The surface this binder covered was a short stretch of helix, an adjoining strand and several loops on a GIY-YIG domain-containing protein from Pseudomonadota. It offered positively charged side chains, exposed backbone for hydrogen bonding, and nonpolar groups for a partner to bury.

Target sequence: MELTMKNPTVENLKVLTQEFFSLHWNAVLLGSDYPEWSDIYEFTGSMPNHDKQGVYAFVKNGVVTYIGVGASSNGTGRYAGHGLGKRFQSYSKVVDGRHVPTDPRLVDAGAMITIGFKPEQSYLAYALEMFLIGKMSTEHNINRPSK

The starting design was a helical minibinder of 76 residues: MKFEEAKELAKDVIDFFEEKGLSEEETEALREDAKEVVATNDVEELKDFIYYVLFQFSPDGKITQEEYEELKRRVR

Modelled complex:
Amino acid sequence: MELTMKNPTVENLKVLTQEFFSLHWNAVLLGSDYPEWSDIYEFTGSMPNHDKQGVYAFVKNGVVTYIGVGASSNGTGRYAGHGLGKRFQSYSKVVDGRHVPTDPRLVDAGAMITIGFKPEQSYLAYALEMFLIGKMSTEHNINRPSK
Amino acid sequence: MKFEEAKELAKDVIDFFEEKGLSEEETEALREDAKEVVATNDVEELKDFIYYVLFQFSPDGKITQEEYEELKRRVR
């Protein structure tokens, strides 16, 4: 029986992500350099990886509180059928040159991190989200993918 | 809005950000993306692209709230 990690930290998330890549990243096909989670984003400047397909996490005081995916089958994050940037538009707005969270879960968290894949690798974003949700118990995920 | 109007607005928005100091590299990337979106011949995809540019490149005081809201209104 597989144990679900309750109230995972950002470091726990990074370790699980490394495990995912050790199992599922085909270096022969994809190269040896897999993507990394961004630095903590506290709504200064553009969201990291907004132009990519990927996974995002809401973070409150170093604890992951929600995991979701922003990806599309057409491989870009910049227009209809796109990834992380489009998803972030659903959770925030622009006020005086800053992104301001509007989703209550993100407001409560106060920060987020992202990991972005190239357009042709967007299937890995979906797979990573499912892997993480299967391994973690966060405050706001109810054991289902974000979508 | 009509497709030709959206094409004009996409160009205007990218030119506007270039004027506000968007790097040459970022500006050229947006122009190449715009060509791809225009090739779809889909006004809703082009409007989504314009909105993406406005949303993602407005932070750090590149444009005022008034400029952002005006350009956002023009996407409709």

All structures and outcomes here came from computation, not experiment.

The binder made most of its contacts through its third helix, with help from the second and fourth. Each variant was built on the best design so far, the incumbent, and compared with it.

The predicted consequence of F55V for complex formation was a loss. The binder's Phe55, on the third helix, had nestled among the target's Phe88, Gln89, Ser92, Lys93, Val94 and His99. Valine kept the backbone hydrogen bond to His99 but packed only against Gln89, and was probably too short to fill the site.

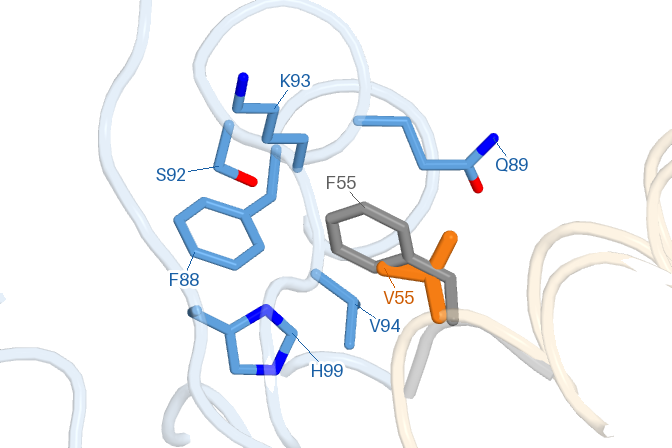
F55V beside the target's Phe88, Gln89 and His99, with the old side chain gray, the new one orange and target residues blue. The close-ups each come from a single predicted structure, whose polar contacts are dashed; the text counts only contacts that most of the models share.

For E45S+Q56K, the predicted outcome was a large loss of affinity. On the binder's third helix, Glu45 had only grazed the target's Tyr79, whereas Gln56 had lain against the target's His50 and hydrogen-bonded to Ser46 and Gly85. No reliable bound arrangement emerged. Lysine may be unwelcome on an already basic surface, though the serine could share the blame.

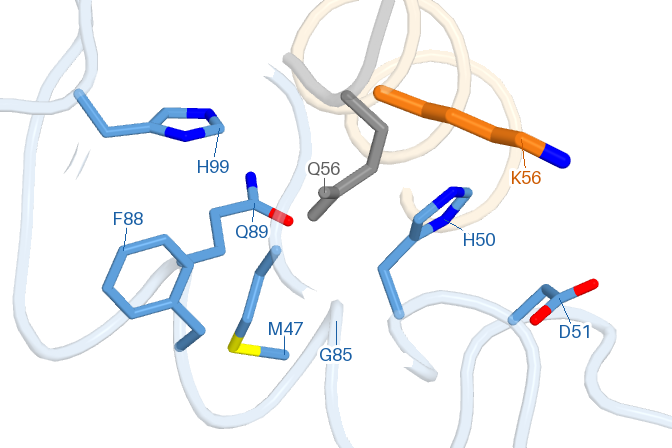
Q56K near the target's His50, Asp51 and Gly85.

The P59V mutant was expected to bind far less avidly than the incumbent. The binder's Pro59, near the end of the third helix, had rested against the target's Gly45 and His99. The valine version could not be placed with confidence, suggesting that proline's compact ring or its constrained backbone suited this spot.

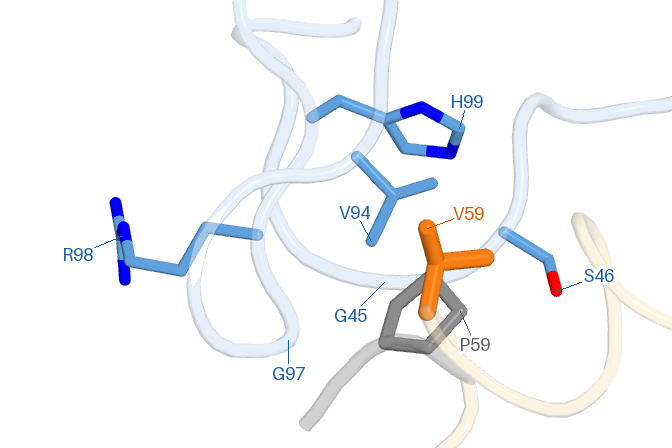
P59V among the target's Gly45, Ser46 and His99.

The D48N+F55L form was modelled to grip the target far less tightly. It removed both the charge behind the binder's Asp48 salt bridge to the target's Lys86 and the aromatic ring at position 55. With no trustworthy complex to inspect, the cost could not be divided between them.

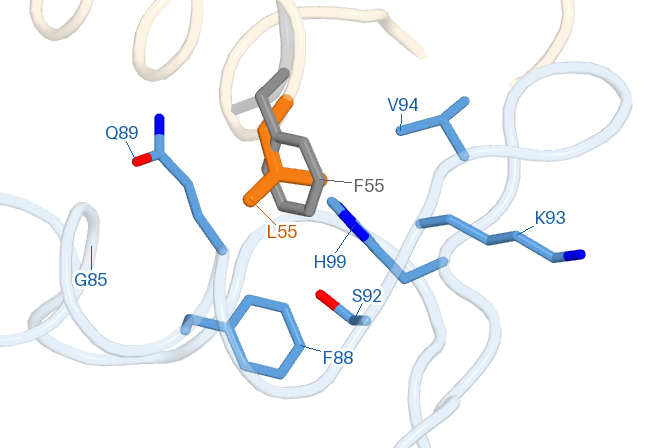
F55L with the target's Phe88, Gln89, Val94 and His99.

With F55M, computed target engagement was reduced. Methionine reached the target's Gln89, Lys93 and His99 but missed Phe88, Ser92 and Val94, and new packing elsewhere did not compensate. A flexible chain was apparently a poor substitute for a broad, flat ring.

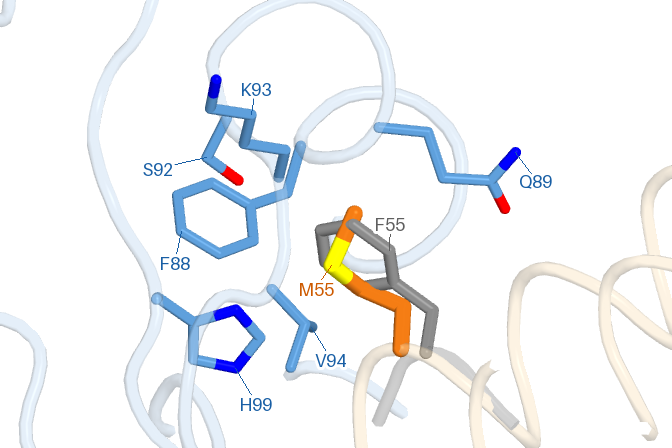
F55M with the target's Gln89, Lys93 and His99.

The D33L+Q65R variant was predicted to bind much less strongly than the incumbent. Asp33, on the binder's second helix, had formed a salt bridge with the target's Arg78. Gln65, on its fourth, had hydrogen-bonded to the target's backbone at Val94 and Asp96. Leucine cannot pair with a charge, and arginine lacks glutamine's amide, so either could explain why no convincing complex appeared.

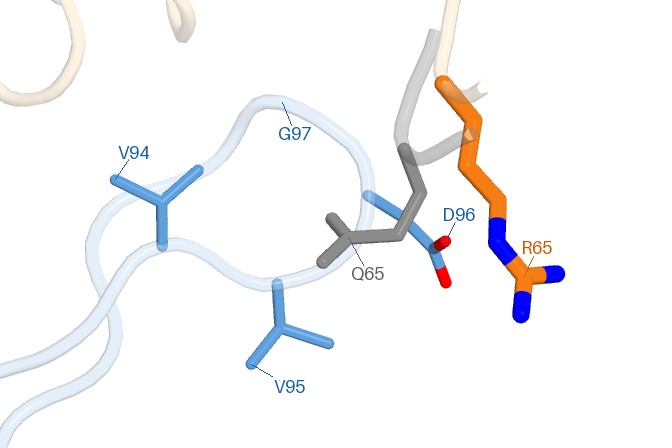
Q65R alongside the target's Val94, Val95 and Asp96.

P59L+Y68F brought a computed loss in complex formation. The binder's new Leu59 touched the target's Ser46, Val94, Arg98 and His99, while the binder's Phe55 lost its contacts with Phe88 and Ser92 and its hydrogen bond to His99. On the fourth helix, Phe68 met the target's Val94 as tyrosine had. The bulkier leucine may have unseated Phe55, but it was not tested alone.

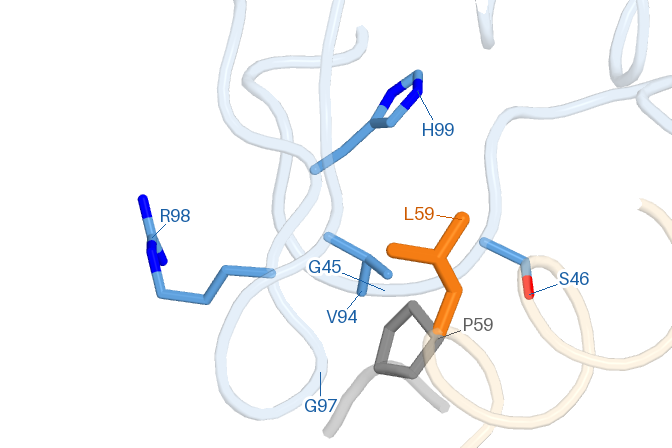
P59L near the target's Gly45, Ser46, Arg98 and His99.

The prediction for Y51F+F55M was a loss of affinity. Position 51, on the binder's third helix, only brushed the target's Gln89 with either ring. Methionine kept more of the original contacts this time but still missed the target's Phe88, consistent with the result for F55M alone.

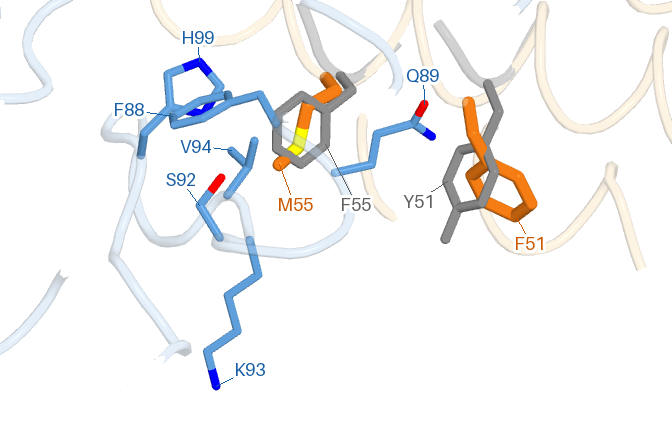
Y51F+F55M beside the target's Phe88, Gln89 and Ser92.

The F57S mutant was expected to bind about as avidly as the incumbent, and was not kept. Phe57, on the binder's third helix, had leaned on the target's His50, while serine found no lasting partner. That ring contact therefore looked dispensable, at least with serine in its place.

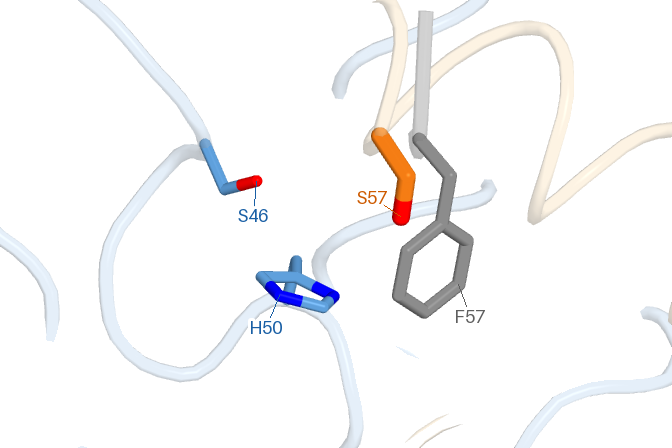
F57S near the target's Ser46 and His50.

In its D48N+Y68M form, the binder had a looser predicted grip. Neutral Asn48 gave up the salt bridge to the target's Lys86, and Met68 scarcely reached the target's Val94. The binder's Gln65 also lost its hydrogen bond to that valine. Either the missing charge or the missing ring could have mattered.

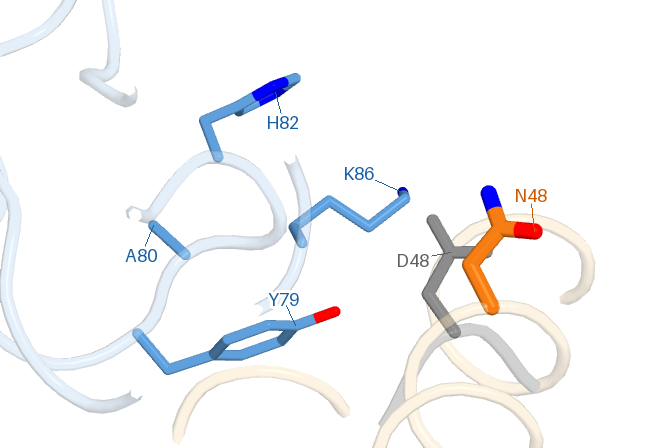
D48N with the target's Tyr79, His82 and Lys86.

F57A reduced the modelled engagement of the target. It removed the same ring from the target's His50 as F57S had, yet this time no dependable binding position was found. The contacts do not explain why alanine fared worse than serine.

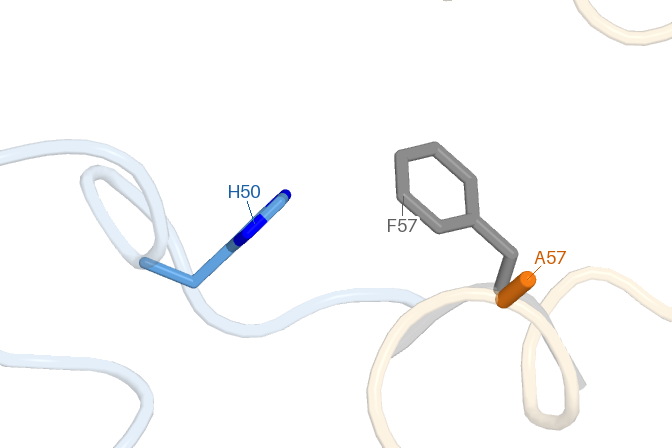
F57A next to the target's His50.

The Y51Q variant was predicted to bind more strongly and replaced the starting design as the incumbent. Glutamine, like tyrosine, hardly met the target's Gln89. Elsewhere, the binder's Glu45 gained a salt bridge to the target's Arg78 and its Ser58 settled against Val94, while its Asp60 lost a hydrogen bond to the target's Gly45. The benefit seems to have been indirect, perhaps a small shift in how the helix sat.

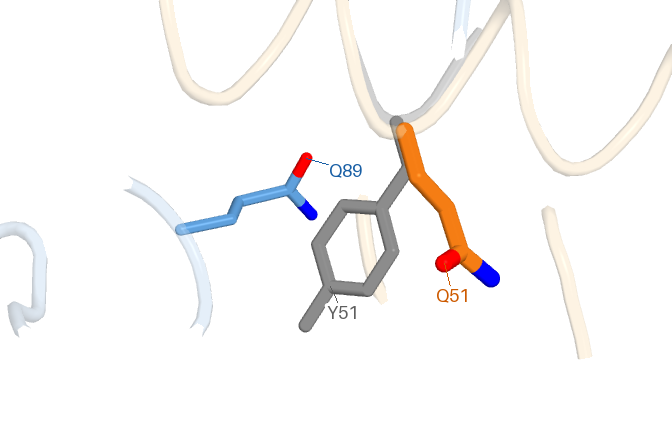
Y51Q next to the target's Gln89.

Adding Y52D+P59L caused a large predicted loss in complex formation. Tyr52, on the binder's third helix, had hydrogen-bonded to the target's His50 and touched Gly81. Aspartate bonded to both His50 and Tyr79, and leucine reached the target's Phe88. However, the binder's Phe55 slipped off the target's Ser92 and Lys93, the salt bridges to Arg78 were reshuffled, and the binder's Asp33 approached the target's like-charged Asp51. Both variants containing P59L disturbed Phe55, which casts suspicion on the leucine without isolating it.

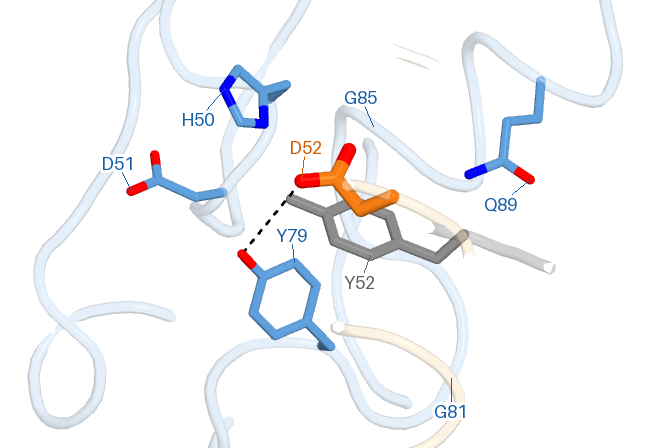
Y52D among the target's His50, Asp51, Tyr79 and Gly81.

For Y68W, the computed result was a steep drop in affinity. Tryptophan still lay against the target's Val94, but the binder's Ser58, Pro59 and Glu45 lost their contacts with the target's Val94, Gly45 and Arg78, respectively. The binder's Asp33 took over the salt bridge. The larger ring may have levered the third helix out of position.

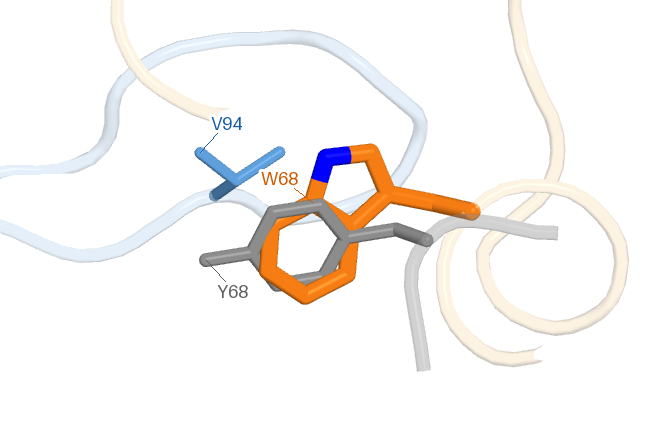
Y68W beside the target's Val94.

The Q56N+F57Y mutant was expected to bind more avidly and became the incumbent, with Y51Q retained. The binder's Asn56 kept the contacts with the target's Ser46 and His50, and also fitted against Gly85 and hydrogen-bonded to its backbone. Its neighbour Tyr57 stayed on His50. A shorter amide may have let the helix sit closer, although neither mutation was tried alone.

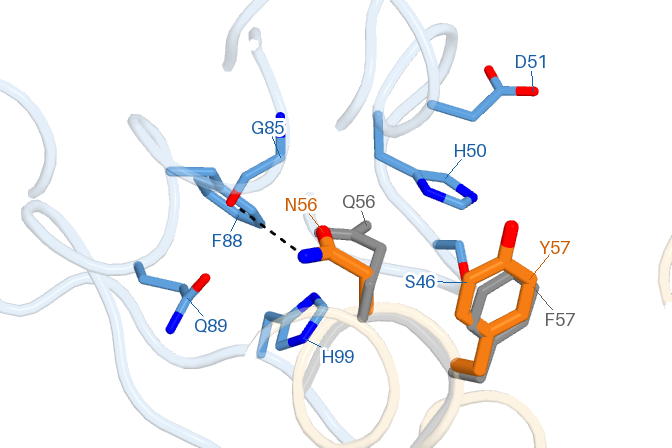
Q56N+F57Y with the target's Ser46, His50 and Gly85.

The S58I+G61A form was modelled to grip more tightly still, and both mutations were carried forward. On the binder's third helix, Ile58 covered the target's Gly97 as well as Val94, plausibly burying more nonpolar surface. Position 61, in the following loop, had no consistent target contact before or after. Alanine might have stiffened that loop, so the credit cannot be assigned.

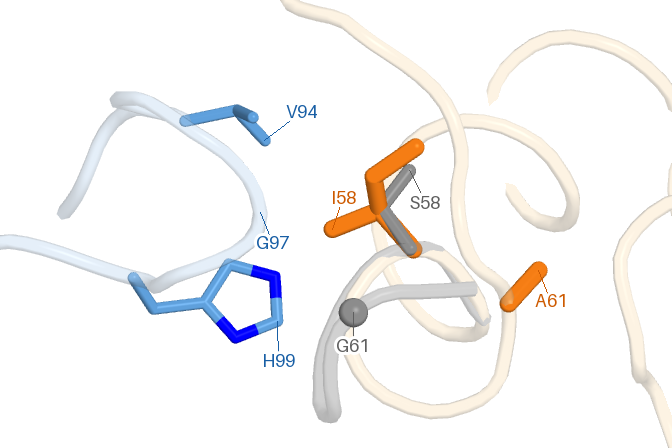
S58I+G61A near the target's Val94, Gly97 and His99.

With Y52I, predicted engagement fell relative to this incumbent. Isoleucine lay against the target's Ala80, Gly81, Gly85 and Lys86, and the binder's Asp60 gained contacts with the target's Ser46. Tyrosine's hydrogen bond to the target's His50 was gone, however, and the extra packing apparently could not replace a ring with a polar tip.

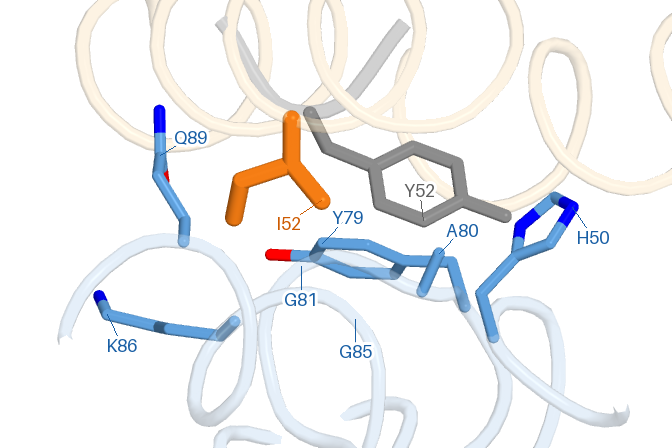
Y52I among the target's His50, Ala80, Gly85 and Lys86.

The best design overall carried Y51Q+Q56N+F57Y+S58I+G61A. Its interface was confidently modelled, and it was predicted to bind far better than the starting design.

Final sequence: MKFEEAKELAKDVIDFFEEKGLSEEETEALREDAKEVVATNDVEELKDFIQYVLFNYIPDAKITQEEYEELKRRVR

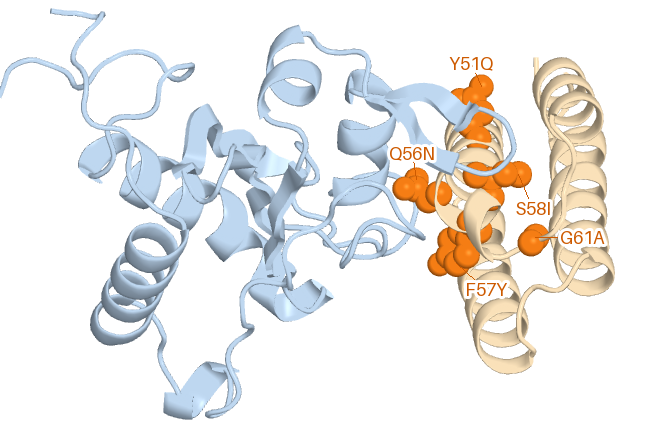
The final complex, with the target pale blue, the binder pale orange and the side chains that differ from the start as orange spheres.

Against this target, the predictions favor a binder helix anchored by phenylalanine at position 55, filling the site between the target's Phe88 and His99. Around it, they favor Tyr52 bonding to the target's His50, a compact Pro59, and an acidic Asp48 facing the target's Lys86. On the fourth helix, the binder's Gln65 supplies an amide for the target's exposed backbone, and its Tyr68 a ring for Val94. A short amide at 56, tyrosine at 57, a branched nonpolar residue at 58 and alanine at 61 also belong to the favored pattern, though their evidence, like that for 48 and 65, comes from paired mutations. At the rim, glutamine is preferred to tyrosine at 51 despite making little contact.

The predictions argue against smaller or more flexible side chains at 55, isoleucine at 52, alanine at 57, tryptophan at 68, and replacing the proline at 59. More tentatively, they disfavor positive charge at 56 or 65. A new contact is best judged by what happens to the rest of the interface, since no variant that loosened the seating of the binder's Phe55 came out ahead.